A proline sits on a helix near the start of a bacterial IAA acetyltransferase, surrounded by nonpolar side chains, with charged and polar groups farther out. This patch is the target site for a 92-residue minibinder.

Target sequence: MDIVHVRSHKKIWLPLLLVGDESEAMIDRYLERGELFVLHDPDARGLCVVTRESGGVAEIKNLAVAAAWRRRGYGKALIEFVCARYASSCHSLQLGTGEVPSTLAFYRACGFVPFDRIPAFFTRNYPRPIVEEGVLLRDMVYLRRRLSAGR

Starting binder: MRESLRELVERLAEEARRSGEDPLEKAIRLYRDLFAAVSERFAERGGEERAEAKKKVADSSLRFANEGEDFDFEELVEEALRVADELDRRRR

Predicted starting complex, target first:
Amino acid sequence: MDIVHVRSHKKIWLPLLLVGDESEAMIDRYLERGELFVLHDPDARGLCVVTRESGGVAEIKNLAVAAAWRRRGYGKALIEFVCARYASSCHSLQLGTGEVPSTLAFYRACGFVPFDRIPAFFTRNYPRPIVEEGVLLRDMVYLRRRLSAGR
Amino acid sequence: MRESLRELVERLAEEARRSGEDPLEKAIRLYRDLFAAVSERFAERGGEERAEAKKKVADSSLRFANEGEDFDFEELVEEALRVADELDRRRR
Repeated sequence: MDIVHVRSHKKIWLPLLLVGDESEAMIDRYLERGELFVLHDPDARGLCVVTRESGGVAEIKNLAVAAAWRRRGYGKALIEFVCARYASSCHSLQLGTGEVPSTLAFYRACGFVPFDRIPAFFTRNYPRPIVEEGVLLRDMVYLRRRLSAGR
Repeated sequence: MRESLRELVERLAEEARRSGEDPLEKAIRLYRDLFAAVSERFAERGGEERAEAKKKVADSSLRFANEGEDFDFEELVEEALRVADELDRRRR
């Protein structure tokens, strides 16, 4: 298993990025300034995009695992890689997501806890309603996990 | 009258062949348009059907994303046609 930092031609990954975030316009707000990581085992099976925010905070802007390879720990592997990579320069890792029970359960199992909420984020910022697992996305829930390089 | 997803891929591939664009840019645009069409055409279906259709398009692109600049555009078109055919059957 190998996780590669992709620095060029990031848009070749656009179809998988669009699985993680439904709007190319939203992806364009972070793709170039963000760090794109692609997980291979041995072929590409997942990706994430991470940005550095102010105050020693890293944020996962996009996380997607190819549907054929889901539920094999690749999402968690990407998160643990990000935790290790950013621990020396950031004290926390955060993300915003829709209130989908399976998604929240996944992040909770990865050590994230809810800490904030943006009301109506998905209905205001996306041109069409987003429904996932029977849930209409409305608020963005922010979750975070401490990054600990021994403190 | 709305064209099938297969007909869309055929049209996009033909436009790309005529464009003189770099093969990588052709591939990015073809998959962007295919993904958008699938997303829109499954919007009136249940949310899970739409999500699964989008995921199939994304999964089909991974082989060519792995090849980077060395991919074969015509092989990419063949894979896009295969996925389009599968998804056209699912809409019925």

All structures and outcomes here are computed rather than measured, with each mutation's effect inferred from how a predictive model rates the interface.

The proline is the target's Pro15, and the binder's second and third helices gather Tyr31, Ala58 and Ser61 around it. Each candidate makes one mutation in the working design, the best sequence so far.

## Candidate 1: Ile28 to arginine

With arginine in place of Ile28, predicted affinity is much lower. The isoleucine, on helix 2, rests against the target's Lys11 and Ile12, whereas the mutant cannot be docked with confidence. A positive charge probably suits neither the lysine nor its nonpolar neighbour.

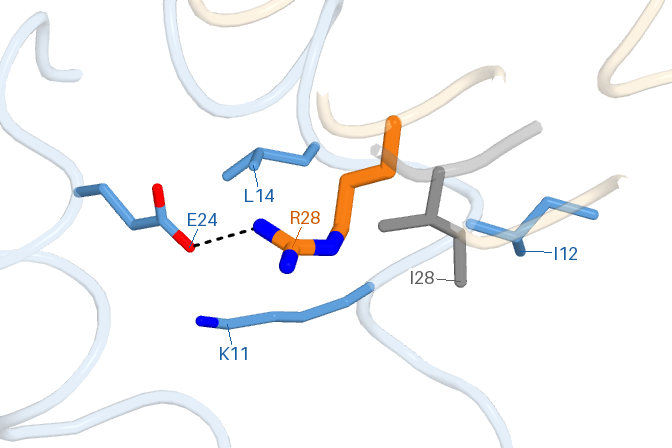
Arginine (orange) in place of Ile28 (gray), with the target's Lys11, Ile12, Leu14 and Glu24 in blue. These views use one predicted model apiece and draw its polar contacts as dashes; the text counts only contacts that most of the models share.

## Candidate 2: Glu69 to serine

Serine in place of Glu69 comes out behind in the prediction. This loop glutamate hydrogen-bonds to the target's His9, while serine, presumably too short, finds no lasting partner. The binder's Arg50 also ceases to lie near the like-charged target Arg128, but any relief is not enough.

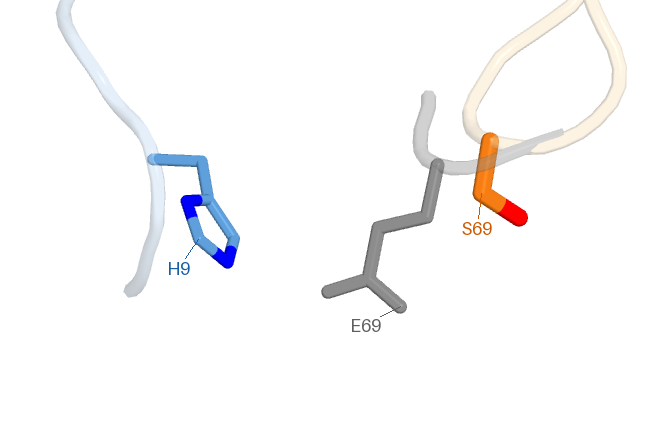
Serine in place of Glu69, with the target's His9.

## Candidate 3: Lys54 to arginine

Arginine in place of Lys54 is predicted to be beneficial. On helix 3, the lysine forms a salt bridge with the target's Glu22. Arginine keeps it and adds a hydrogen bond to the backbone of target Leu18, suggesting that its broad guanidinium group helps by serving both partners. The mutation joins the working design.

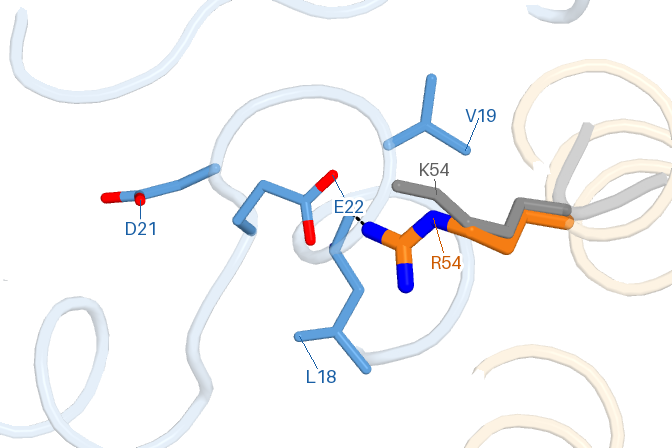
Arginine in place of Lys54, with the target's Leu18, Val19, Asp21 and Glu22.

## Candidate 4: Ser61 to tyrosine

Tyrosine in place of Ser61 is predicted to be strongly deleterious. The helix 3 serine touches target Pro15. Tyrosine does too, and also lies against target Ile12 and hydrogen-bonds to its backbone. Elsewhere, binder Arg54 gains packing with target Glu22, but binder Phe35 and Lys55 lose their contacts with Pro15 and Val19, respectively. The ring may win its new contacts by disturbing the wider fit.

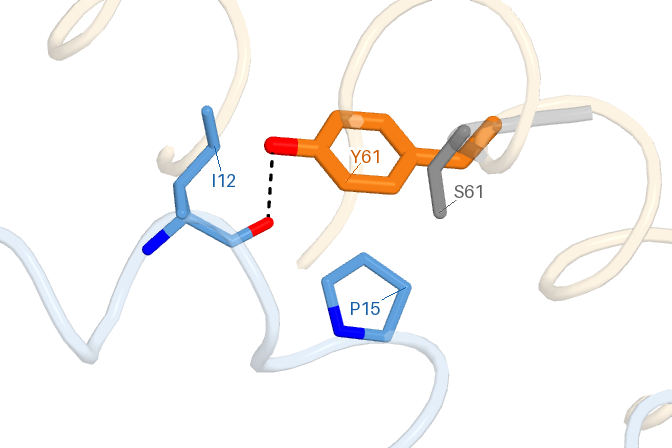
Tyrosine in place of Ser61, with the target's Ile12 and Pro15.

## Candidate 5: Ala58 to lysine

Lysine in place of Ala58 leaves the candidate far behind in the prediction. The alanine's methyl group on helix 3 sits directly against target Pro15, and with lysine no reliable arrangement of the complex emerges. There is probably too little room for a long side chain.

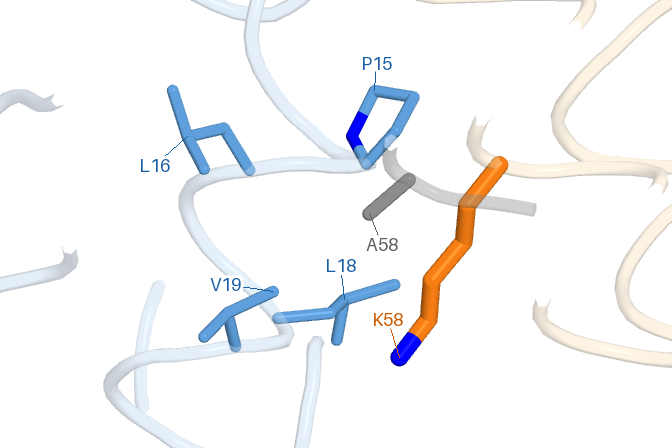
Lysine in place of Ala58, with the target's Pro15, Leu16, Leu18 and Val19.

## Candidate 6: Asp59 to glutamate

Glutamate in place of Asp59 gives much lower predicted affinity. From helix 3, aspartate nestles against the target's Ala66 and Ala67 and hydrogen-bonds to the backbone of Ala67 and Ala68. Glutamate retains only the bond to Ala68. The charge is unchanged, so the extra methylene likely spoils a precise fit.

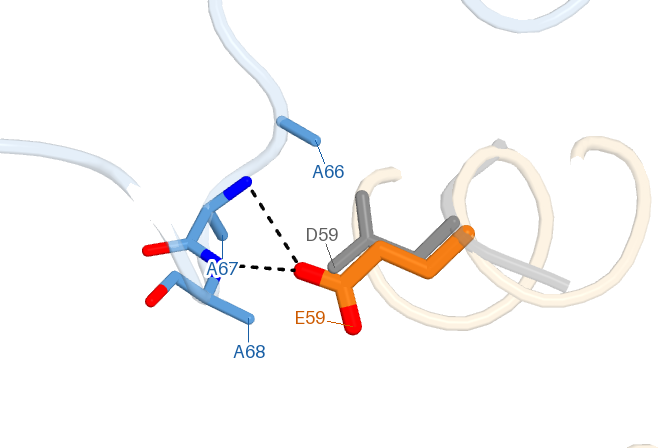
Glutamate in place of Asp59, with the target's Ala66, Ala67 and Ala68.

## Candidate 7: Leu62 to isoleucine

Isoleucine in place of Leu62 is predicted to be damaging. Leucine, on helix 3, leans on the target's Trp13, while isoleucine meets target Ala44 instead. The two are equal in size, so shape seems to matter: branching nearer the backbone may keep isoleucine from the tryptophan.

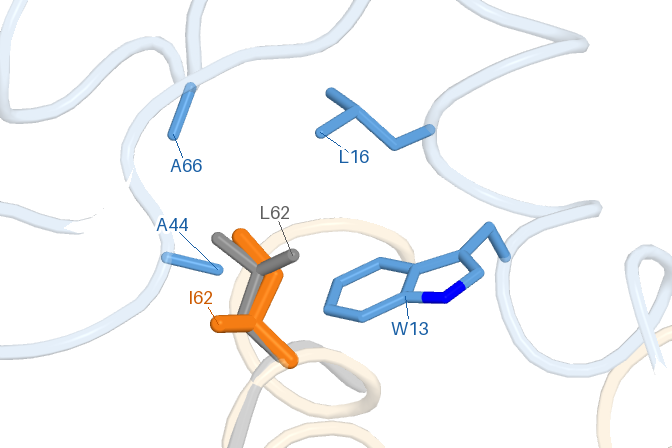
Isoleucine in place of Leu62, with the target's Trp13, Leu16, Ala44 and Ala66.

## Candidate 8: Ile28 to glutamine

With glutamine in place of Ile28, the candidate comes out far behind in the prediction. Glutamine still touches the target's Lys11 and Ile12, but the binder's Tyr31 loses contact with Pro15. A polar amide appears to be a poor substitute for hydrocarbon here, even with the same neighbours.

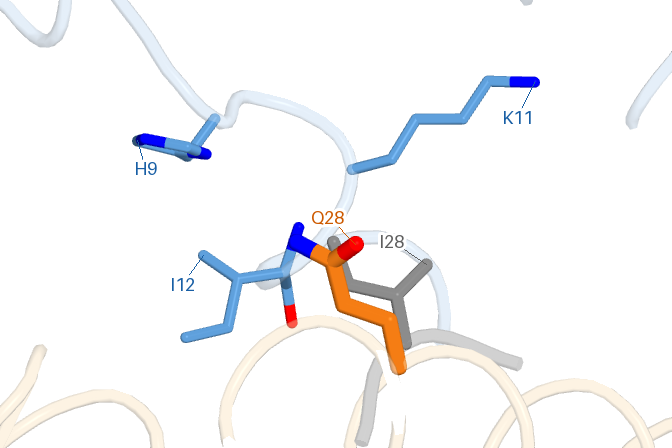
Glutamine in place of Ile28, with the target's His9, Lys11 and Ile12.

## Candidate 9: Ala58 to tyrosine

Tyrosine in place of Ala58 is predicted to be severely damaging. Alanine fits against target Pro15, but the tyrosine variant has no dependable placement on the target. An uncharged ring fares as badly as lysine, which points to bulk as the shared problem.

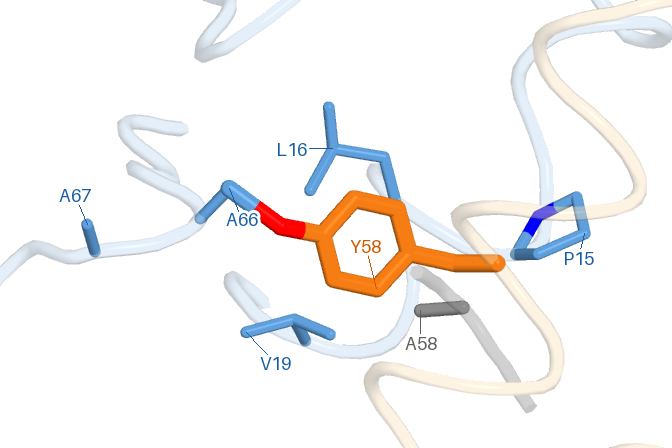
Tyrosine in place of Ala58, with the target's Pro15, Leu16, Val19, Ala66 and Ala67.

## Candidate 10: Leu24 to serine

With serine in place of Leu24, predicted affinity is far lower. The helix 2 leucine covers the target's His9 and Ile12, and serine maintains contact with neither. Such a small side chain probably leaves this part of the site uncovered.

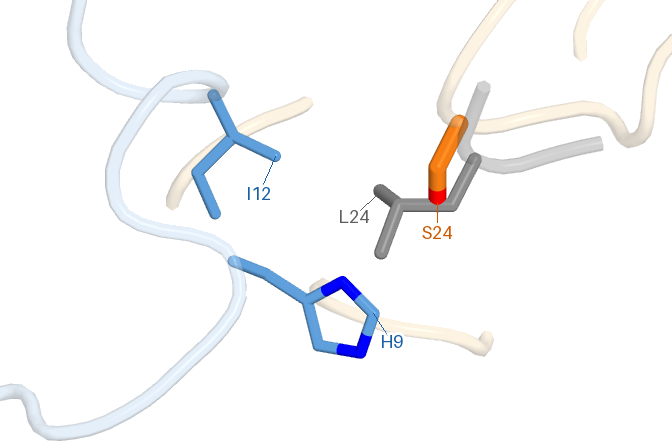
Serine in place of Leu24, with the target's His9 and Ile12.

## Candidate 11: Leu62 to phenylalanine

Phenylalanine in place of Leu62 is predicted to be highly deleterious. Leucine's contact with target Trp13 gives way to a complex too uncertain to interpret. Together with the isoleucine result, this suggests a space suited to leucine's shape, where being hydrophobic is not enough.

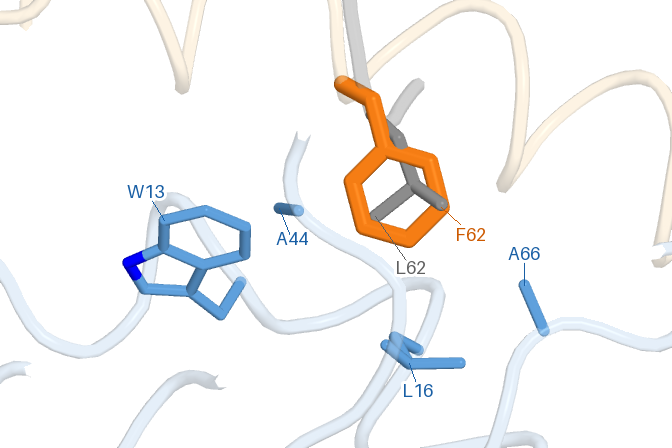
Phenylalanine in place of Leu62, with the target's Trp13, Leu16, Ala44 and Ala66.

## Candidate 12: Asn66 to aspartate

With aspartate in place of Asn66, predicted affinity is higher. The helix 3 asparagine touches the target's Asp43 and Ala44 and hydrogen-bonds to the Ala44 backbone. Aspartate instead rests against target Trp13 and hydrogen-bonds to His40. Asparagine also reaches His40 in the starting model, but a carboxylate may be the better partner for histidine. The mutation is carried forward alongside Arg54.

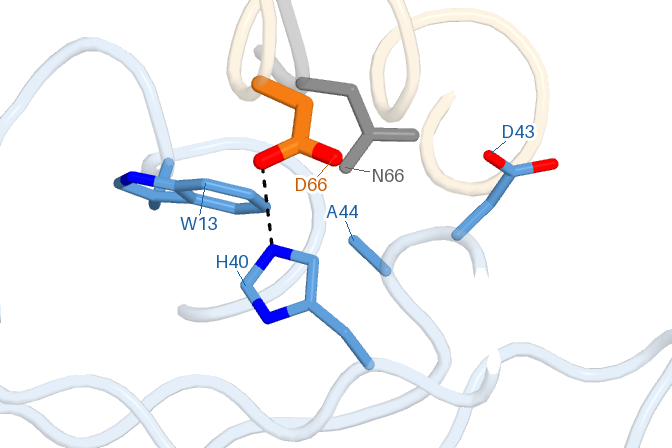
Aspartate in place of Asn66, with the target's Trp13, His40, Asp43 and Ala44.

## Candidate 13: Leu24 to isoleucine

Isoleucine in place of Leu24 is predicted to be neutral. It keeps leucine's contact with target His9 and gives up the one with Ile12, so the latter seems dispensable at this position. The working design retains leucine.

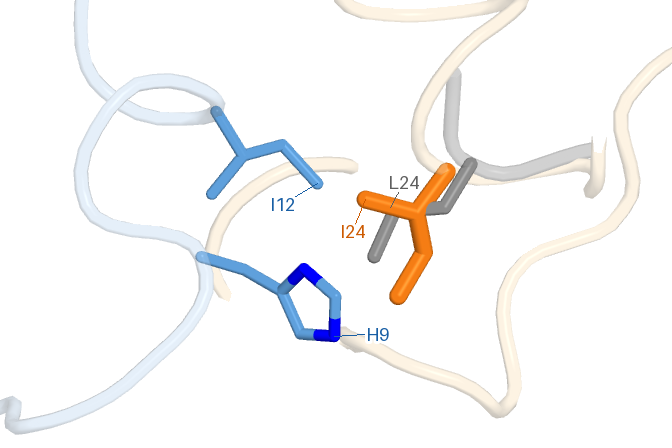
Isoleucine in place of Leu24, with the target's His9 and Ile12.

## Candidate 14: Lys55 to asparagine

Asparagine in place of Lys55 comes out ahead in the prediction. The helix 3 lysine lies against the target's Val19 and Ala67, with its positive charge near target Arg70. Asparagine keeps only Ala67 as a packing partner and hydrogen-bonds to Arg70, while binder Ala58 loses a contact with target Leu16. Trading repulsion for a hydrogen bond plausibly outweighs the lost packing. Asn55 enters the working design.

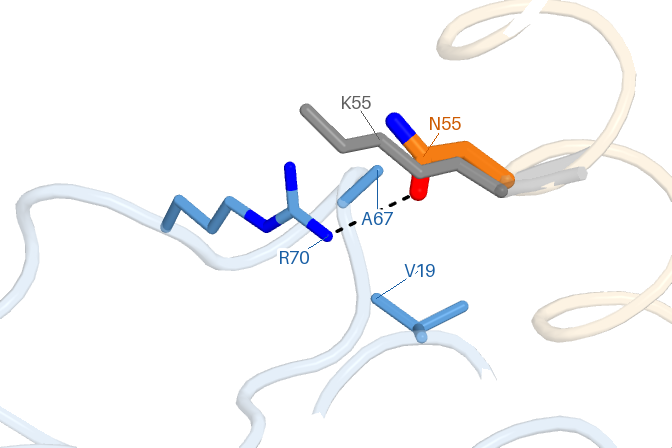
Asparagine in place of Lys55, with the target's Val19, Ala67 and Arg70.

## Candidate 15: Leu24 to glutamate

Glutamate in place of Leu24 is predicted to be tolerated, with no clear gain. It loses leucine's contact with target Ile12 but both touches and hydrogen-bonds to His9, and binder Ala58 regains target Leu16. Reaching His9 appears to matter more here than being nonpolar. Leucine stays.

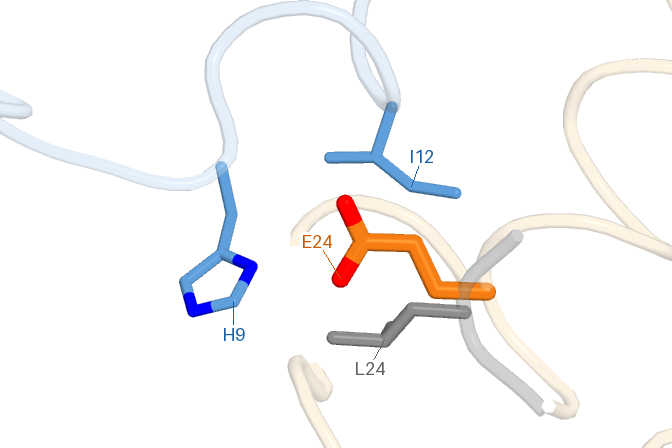
Glutamate in place of Leu24, with the target's His9 and Ile12.

## Candidate 16: Asp59 to methionine

Methionine in place of Asp59 lowers predicted affinity. It lies against the target's Ala66 and Ala68 but makes none of aspartate's hydrogen bonds to the Ala67 and Ala68 backbone, and packing apparently cannot replace them. The contacts do not explain why it costs less than glutamate.

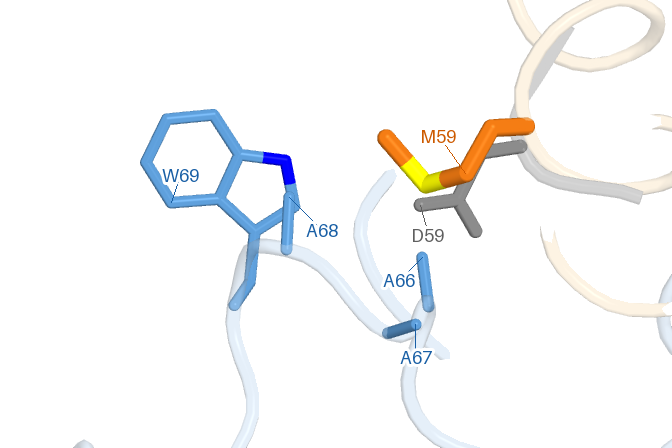
Methionine in place of Asp59, with the target's Ala66, Ala67, Ala68 and Trp69.

## The final design

The best design has arginine in place of Lys54, asparagine in place of Lys55 and aspartate in place of Asn66. It comes out far ahead of the start in the prediction, and its interface is modelled with confidence.

Final binder: MRESLRELVERLAEEARRSGEDPLEKAIRLYRDLFAAVSERFAERGGEERAEARNKVADSSLRFADEGEDFDFEELVEEALRVADELDRRRR

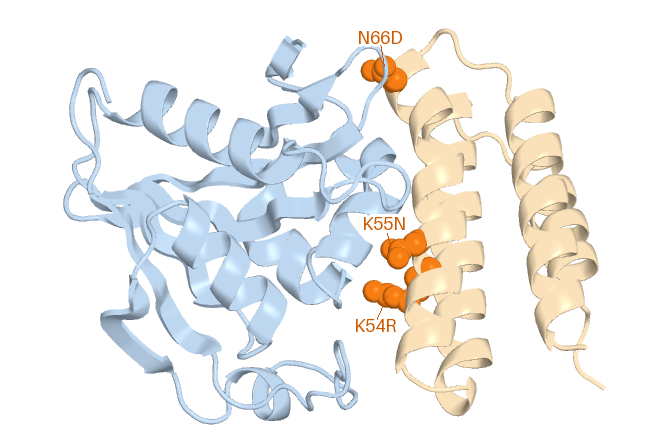
The final complex, with the target in pale blue, the binder in pale orange and the side chains that differ from the start as orange spheres.

## What this target wants

The predictions favor a closely fitted, mostly nonpolar centre over the target's Ile12, Trp13 and Pro15. On the binder, that means hydrophobic isoleucine at 28, leucine's particular shape at 62, and small residues at 58 and 61. Binder Tyr31, Phe35 and Ala65 add packing, and Arg32 and Arg50 form salt bridges, though no candidate tests them.

Around that centre, the predictions favor well-matched polar groups: arginine at 54 for the target's Glu22 and Leu18 backbone, neutral asparagine at 55 for its Arg70, short aspartate at 59 for its Ala67 and Ala68 backbone, and aspartate at 66 for its His40. Binder position 24 accepts varied side chains that reach target His9. Glutamate is preferred to serine at 69, although its bond to His9 is absent from the final model.

The changes to avoid, by the same predictions, are bulk facing Pro15, polar or charged residues at 28, a very short side chain at 24, positive charge beside the target's Arg70, and even conservative-looking swaps at 59 and 62.